# Tuning a minibinder against the UPF0260 protein E6G97_22665

Target, E6G97_22665 from Alphaproteobacteria: MADDAPFWKTKSLADMTDGEWESLCDGCGRCCLVKLEDEDDGAIHYTDIGCRLLDGEACRCRDYANRTARVDDCVRLTAQNLADLTWLPPTCAYRLVAAGHDLYWWHPLVSHDPESVHAAGVSVRARVSADEDALPEEQLGDHIVSWPGKWPKGAKAAMAPARPPVRPKKRIGVP

Starting minibinder, 81 residues: EEYIFTVRLDGERYTVRASPGERARKDLDDDSFLVVRDFRRLDDDDLYRVRLFYYNRNAGRPRFRIRRFYFRLPREQLRRR

Predicted structure:
Amino acid sequence: MADDAPFWKTKSLADMTDGEWESLCDGCGRCCLVKLEDEDDGAIHYTDIGCRLLDGEACRCRDYANRTARVDDCVRLTAQNLADLTWLPPTCAYRLVAAGHDLYWWHPLVSHDPESVHAAGVSVRARVSADEDALPEEQLGDHIVSWPGKWPKGAKAAMAPARPPVRPKKRIGVP
Amino acid sequence: EEYIFTVRLDGERYTVRASPGERARKDLDDDSFLVVRDFRRLDDDDLYRVRLFYYNRNAGRPRFRIRRFYFRLPREQLRRR
């Protein structure tokens, strides 16, 4: 009753508890894709190759607690370094909230369904070609993709797209 | 058939061996290498396209810095083996 506005609309990122901070992650897995930097202009190119710790179906780190000890270049997001991570996907909740935007319909905090991020086409599920340890380094350039830097169709809608109507004359053949 | 061509990178010249339709890697030093890909003939005038990536290992993020090159070469600028 006294809590009519969610924390991501009333708190700065720096003021969030650890639990609030961690709950902002939508579980998309995009930031765990291997990235390449263009030497000529500094542009960051995503690949569809995953970090060795990324579970591409669950879209979660297999060892979150120890990730920085096991992956030399793993980036731990903080309220202080977020502005420097210009490569974060446009769908990333940390980026959205830092810019003053609300969370979208597919975010688990809004939908109350951890599967909604996948259904909206935001996550890496079924889109990771290999992990970095299973692929020769010279093949990384073959895997440059653009979709992690883009919004999937329908994901920016204020509400979930309408479901197709249920056919009202459905015959029930159950014995 | 294998061909040899020259790549100019940061003032240095490197020879690279590649066959059309195949990938080729040339190590330059401990931290960098070239990858020849998409090496193919474009038309009946013996014009070839060679797509090449230069990789340079970066100790921080991202994993590699890259540079991409595209060449369109008349056959007489290629040597056969």

The site was strongly acidic. Binder residues 63 to 66 paired backbone to backbone with the target stretch from K35 to E39, while the preceding binder loop reached target D73. Neighboring binder strands faced the target helix carrying E137, E138 and D142.

All structures and outcomes here are computed predictions, without experimental confirmation. Each variant was made from the parent, meaning the best design so far, and compared with it.

## The paired strand and its acidic surroundings

The first variant combined R67E and Y70R. Binder R67 had formed salt bridges with target E39 and D40, while Y70 had no steady partner. This binder was predicted to underperform the parent by far, and no reliable pose emerged. Placing a carboxylate beside two others may have turned attraction into repulsion.

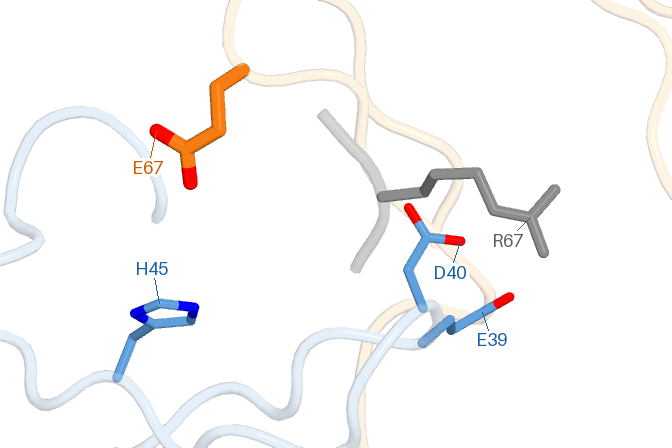
R67E laid onto the parent's pose near target E39, D40 and H45, with the old side chain gray, the new one orange and target residues blue. The close-ups each come from a single predicted structure, whose polar contacts are dashed; a bond that most other predictions lack is treated as absent in the text.

Next came R25P, F33D, R61L and F64W. Binder R25 and F33 had touched target E138, R61 had paired with target D73, and F64 had rested on target L36, E137 and L140. Binding was expected to drop sharply. The pose was uncertain, but proline can disrupt a strand, and aspartate probably suited the acidic helix poorly.

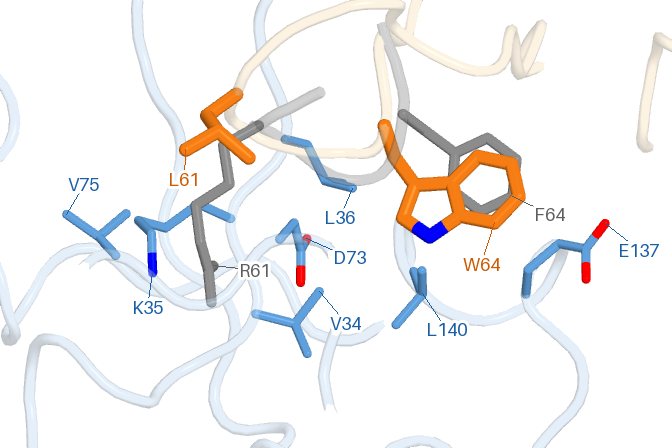
F64W and R61L with target L36, D73, E137 and L140.

R23Y, R57L, P62D and R63A replaced arginines bridging to target D142, E137, D73 and E132, plus a proline lying against the target strand. The variant likely ranked far below the parent and could not be placed reliably. Losing so much charge complementarity was a plausible cause.

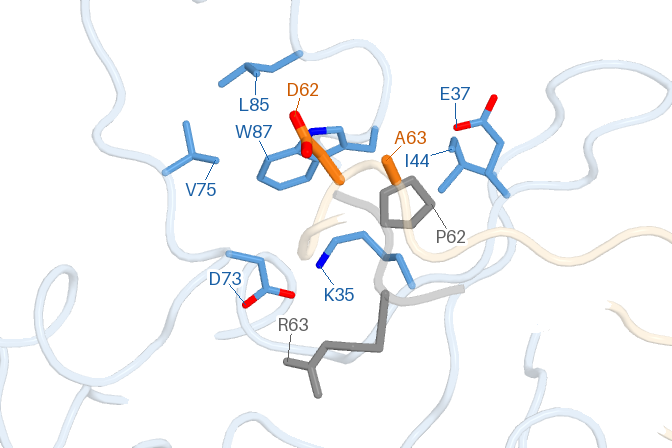
P62D and R63A with target K35, E37, I44 and D73.

R23K and R61D changed the salt-bridge partners of target D142 and D73, respectively. This binder was predicted to grip far worse, with no clear binding mode. Since lysine kept its positive charge, the reversal beside target D73 was the likelier culprit, though neither swap was tested alone.

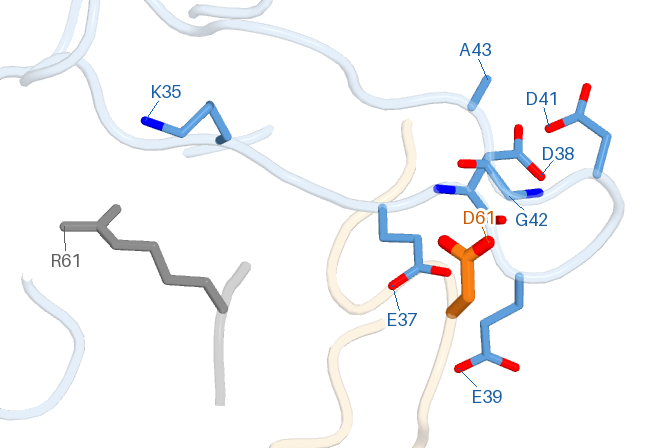
R61D overlaid on the parent's pose, with target K35, E37, D38 and E39.

V35H, Y54H, F64R and I66W came together. Binder V35 had touched target E138, Y54 had grazed target E39, and F64 and I66 had covered target L36. The variant ended up with much weaker predicted binding and an unresolved pose. Larger side chains at binder positions 35 and 66 may have crowded the interface.

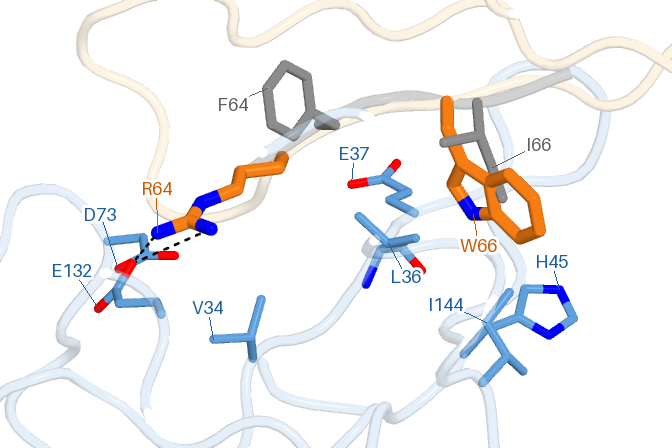
I66W and F64R with target L36, E37, H45 and I144.

Another variant carried Y54Q, Y55R, G60S and R65E. Binder Y54 and G60 had been peripheral, Y55 had hydrogen-bonded to the backbone of target G141, and R65 had paired with target E37. It was predicted to fall far short of the parent. No dependable contacts emerged, but the new glutamate may have repelled target E37 and E39.

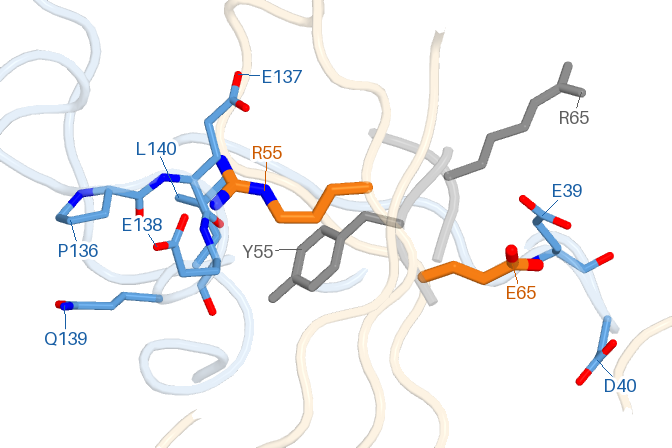
Y55R and R65E on the parent's pose, with target E39, D40, E137 and L140.

## The helix face and strand edge

V35N, R37H, R57H and R65A replaced a valine against target E138 and arginines paired with target D142, E137 and E37. Binding was expected to decrease greatly, and the binder found no convincing position. Histidine is mostly neutral at physiological pH, so it probably substituted poorly for arginine.

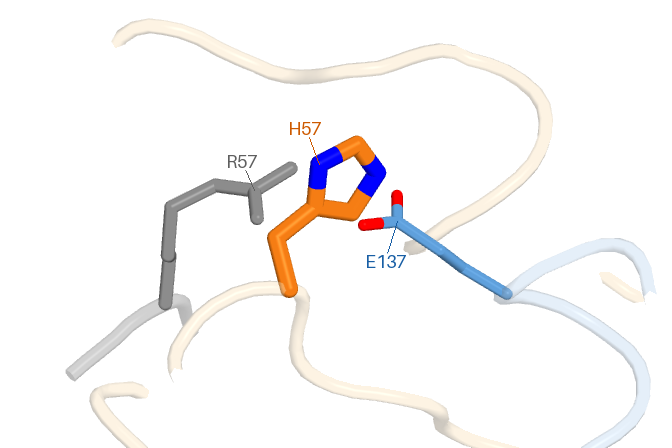
R57H on the parent's pose beside target E137.

R25G, P62F, R63L and I66T altered a salt bridge to target E138 and residues lining target V34 to E39. The binder likely ranked far below the parent. Without a trustworthy pose the cause stayed open, although the loss of two arginines may have contributed.

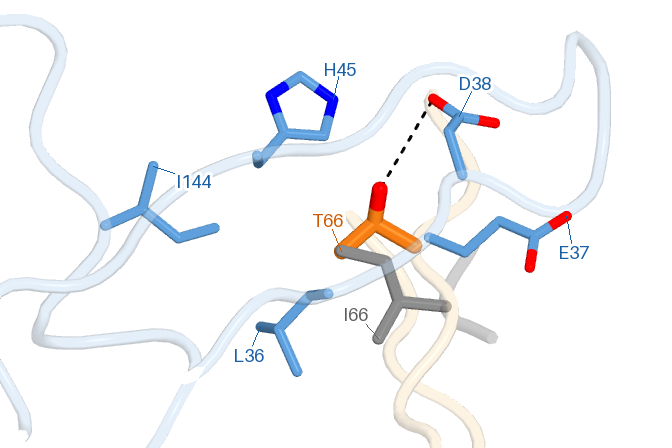
I66T with target L36, E37, D38 and I144.

F33L, R65A, I66V and R68Q trimmed side chains that had met the target helix and target L36 to E39. The modelled grip was far worse, with no settled arrangement. Reduced packing and forfeited salt bridges may have added up.

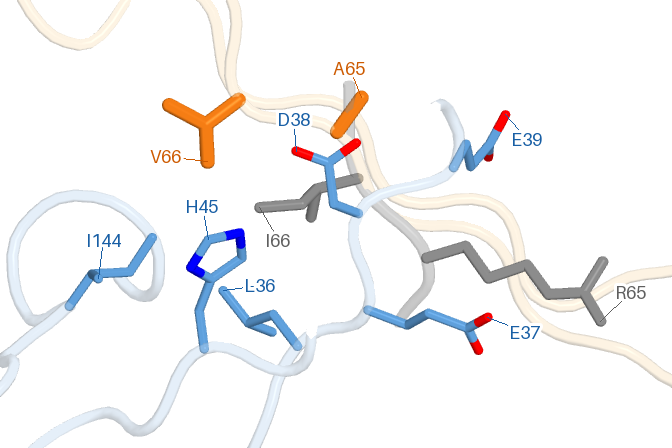
I66V and R65A on the parent's pose, with target L36, E37 and E39.

R23I, F53W, G60H and R72E followed. Binder R23 had paired with target D142, F53 had rested on target G141, G60 had grazed target D73, and R72 had lacked a steady partner. The binder ended up binding better in the prediction and became the parent, carrying all four swaps forward.

Binder I23 now touched target E138, W53 reached target I144 as well as G141, and H60 met target V75, while binder E72 stayed free. Binder R61 gained backbone pairing with target D73, although Y55 lost its hydrogen bond to target G141. Broader nonpolar contact plausibly outweighed the losses, but no single swap could be credited.

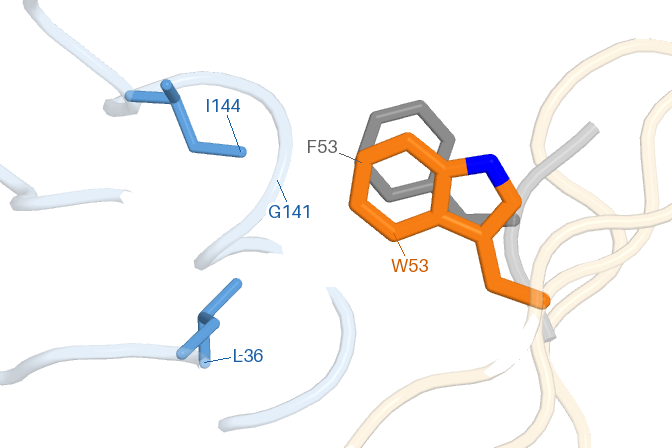
F53W with target L36, G141 and I144.

## The binder loop and adjoining strands

R37L, A59T, R63K and F64V changed the arginines serving target D142, D73 and E132, an alanine skimming target D72, and the ring over target L36. This binder was predicted to underperform the parent badly, and its placement was unclear. Leucine could not reproduce the salt bridge to target D142, which may have been part of the cost.

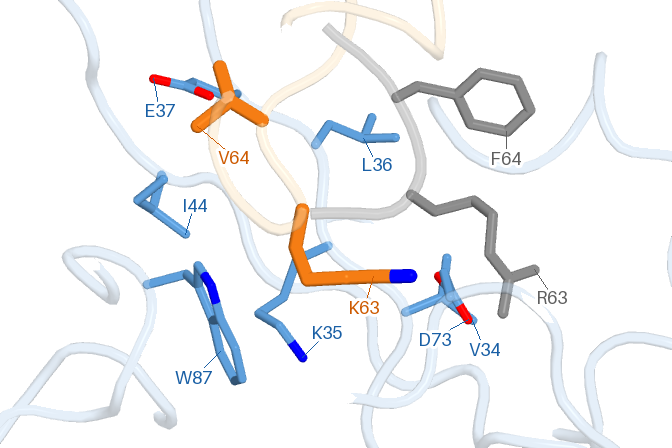
R63K and F64V on the parent's pose, with target K35, L36, E37 and D73.

F33Y, Y55L, R61N and R65S were tried together. Binder F33 had brushed target E137, Y55 had covered target L36, R61 had reached target C31, D73 and W87, and R65 had paired with target E37. Binding was expected to decrease. Binder Y33, N61 and S65 hydrogen-bonded to target E137, D73 and E39, respectively, but L55 scarcely reached target L36. The new bonds apparently did not repay the lost packing and charge.

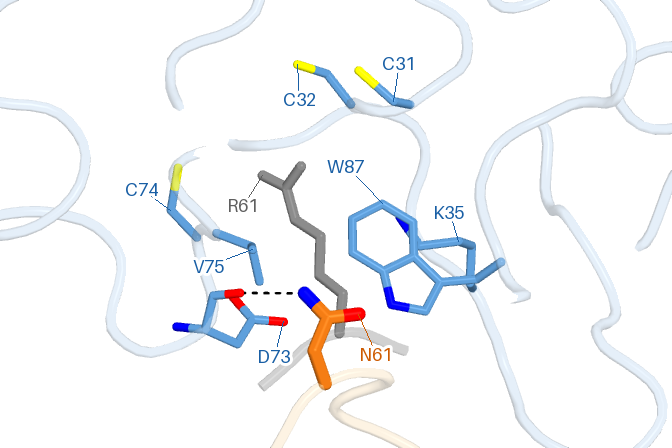
R61N with target C31, D73, V75 and W87.

N56R and F64A changed an asparagine with no steady contact and the ring lying on target L36, E137 and L140. The variant likely ranked above the parent as a binder, and both swaps were kept.

Binder A64 retained the backbone bond to target E37, W53 gained contact with target L36, and Y55 hydrogen-bonded to target E137. Removing the ring may have let these neighbors settle closer. Binder R56 found no steady partner, though its charge could have attracted the acidic target from a distance, so the credit could not be divided.

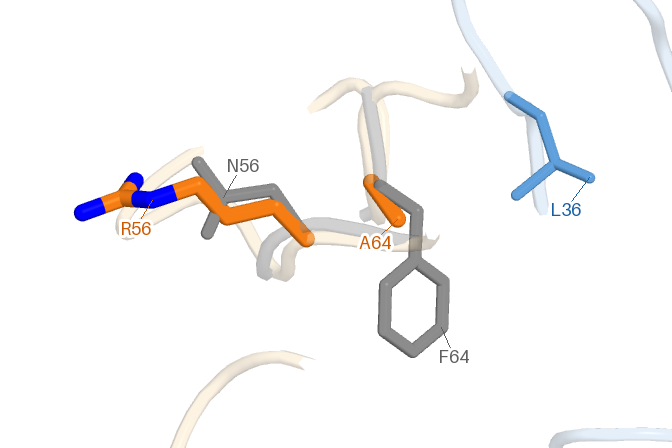
F64A and N56R with target L36, the old binder laid onto the new pose.

## The sheet face and interface rim

F33I and V35P replaced two residues resting on target E138, with F33 also meeting target E137. This binder was predicted to grip far worse and had no credible pose. Proline lacks the backbone NH used in sheet pairing, so it may have distorted the binder's strand.

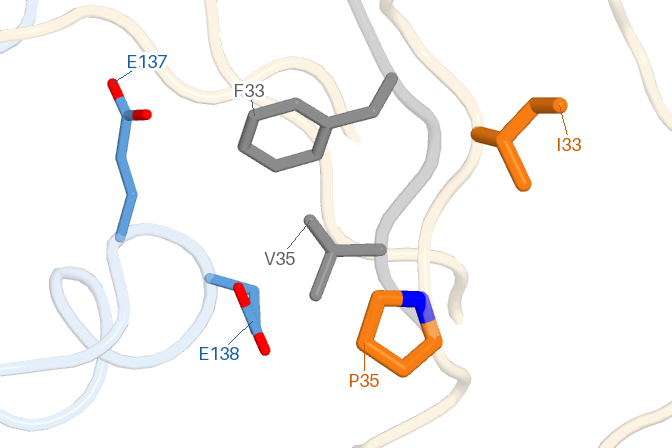
F33I and V35P on the parent's pose, with target E137 and E138.

R63L and R68K exchanged one arginine bridging to target D73 and E132 and another only skirting target D38. The binder ended up with weaker predicted binding. Binder K68 gained a salt bridge to target D38, and L63 lay against target K35, E37 and W87. However, position 63 lost its salt bridges and backbone pairing, and R61 lost bonds to target C31 and W87, suggesting a less secure loop.

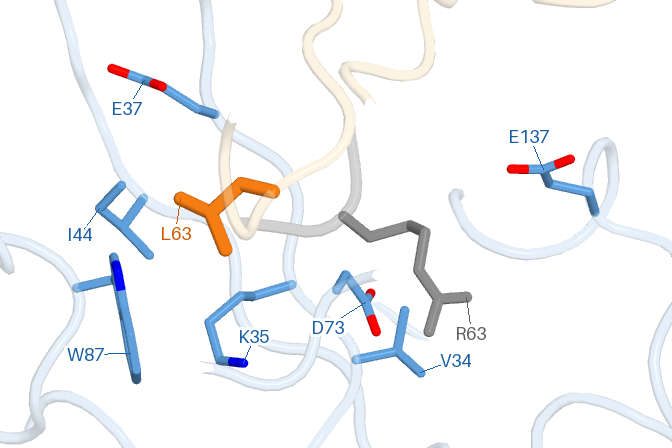
R63L with target K35, E37, D73 and W87.

R25M, R57K, A59M and R63Q replaced arginines paired with target E138, E137, D73 and E132, plus the alanine near target D72. The variant was predicted to trail the parent by a wide margin. Binder M25 still touched target E138, M59 met target D72, and Q63 hydrogen-bonded to target K35 and D73, but K57 hardly reached target E137. Neutral contacts seemed a poor exchange for these salt bridges.

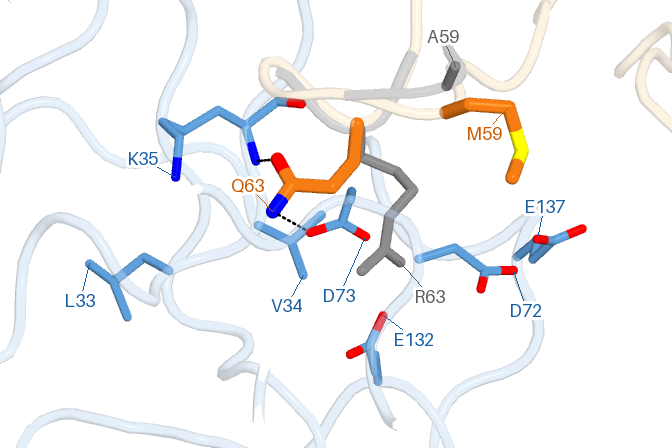
R63Q and A59M with target K35, D72, D73 and E132.

Y70W and F71K altered residues that had lightly touched target K170 and V174. Binding was expected to decrease relative to the parent. Neither new side chain held a steady contact, and binder W53 slipped off target L36, while R67 gained a salt bridge to target E39. These contacts did not clearly explain the result.

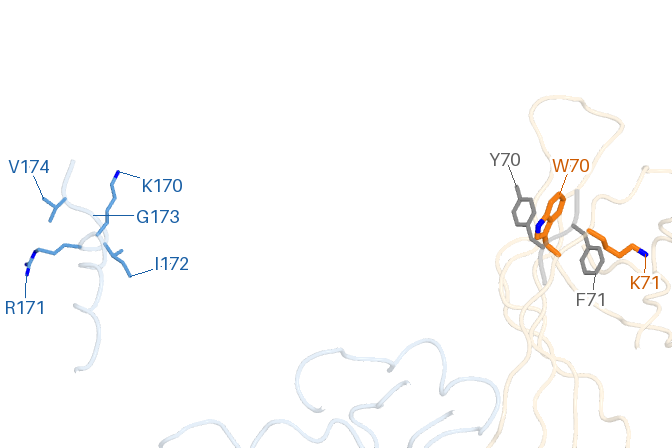
Y70W and F71K with target K170, R171 and V174.

## What this target wants from a binder

The best design carried R23I, F53W, N56R, G60H, F64A and R72E, and was predicted to bind far better than the start.

Final sequence: EEYIFTVRLDGERYTVRASPGEIARKDLDDDSFLVVRDFRRLDDDDLYRVRLWYYRRNAHRPRARIRRFYFELPREQLRRR

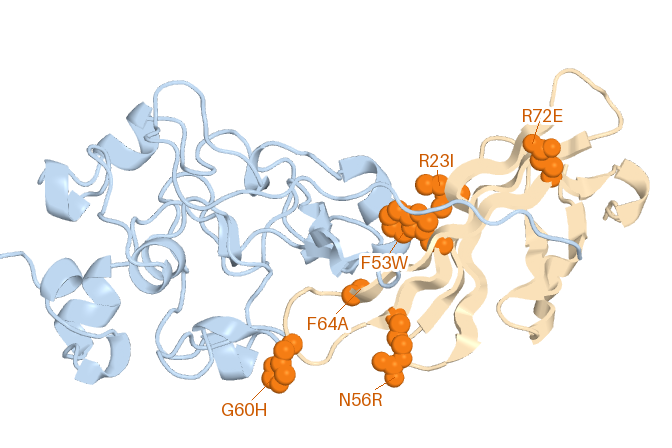
The final complex, with the target pale blue, the binder pale orange and side chains that differ from the start as orange spheres.

The predictions favored arginines at binder positions 25, 37 and 57, facing target E138, D142 and E137, and at 61 and 63, around target D73 and E132. They also favored backbone pairing from binder positions 63, 64 and 66 to target K35, E37 and E39, with alanine sufficient at 64. Aromatic binder residues F33, W53 and Y55 covered the target helix, L36 and I144, while binder I23, V35, H60 and P62 added packing around them.

The predictions disfavored acidic residues facing the target's carboxylates, proline in the contacting strands, and removal of several salt-bridging arginines at once. Because every variant combined swaps, these preferences are firmer as a pattern than at any single position.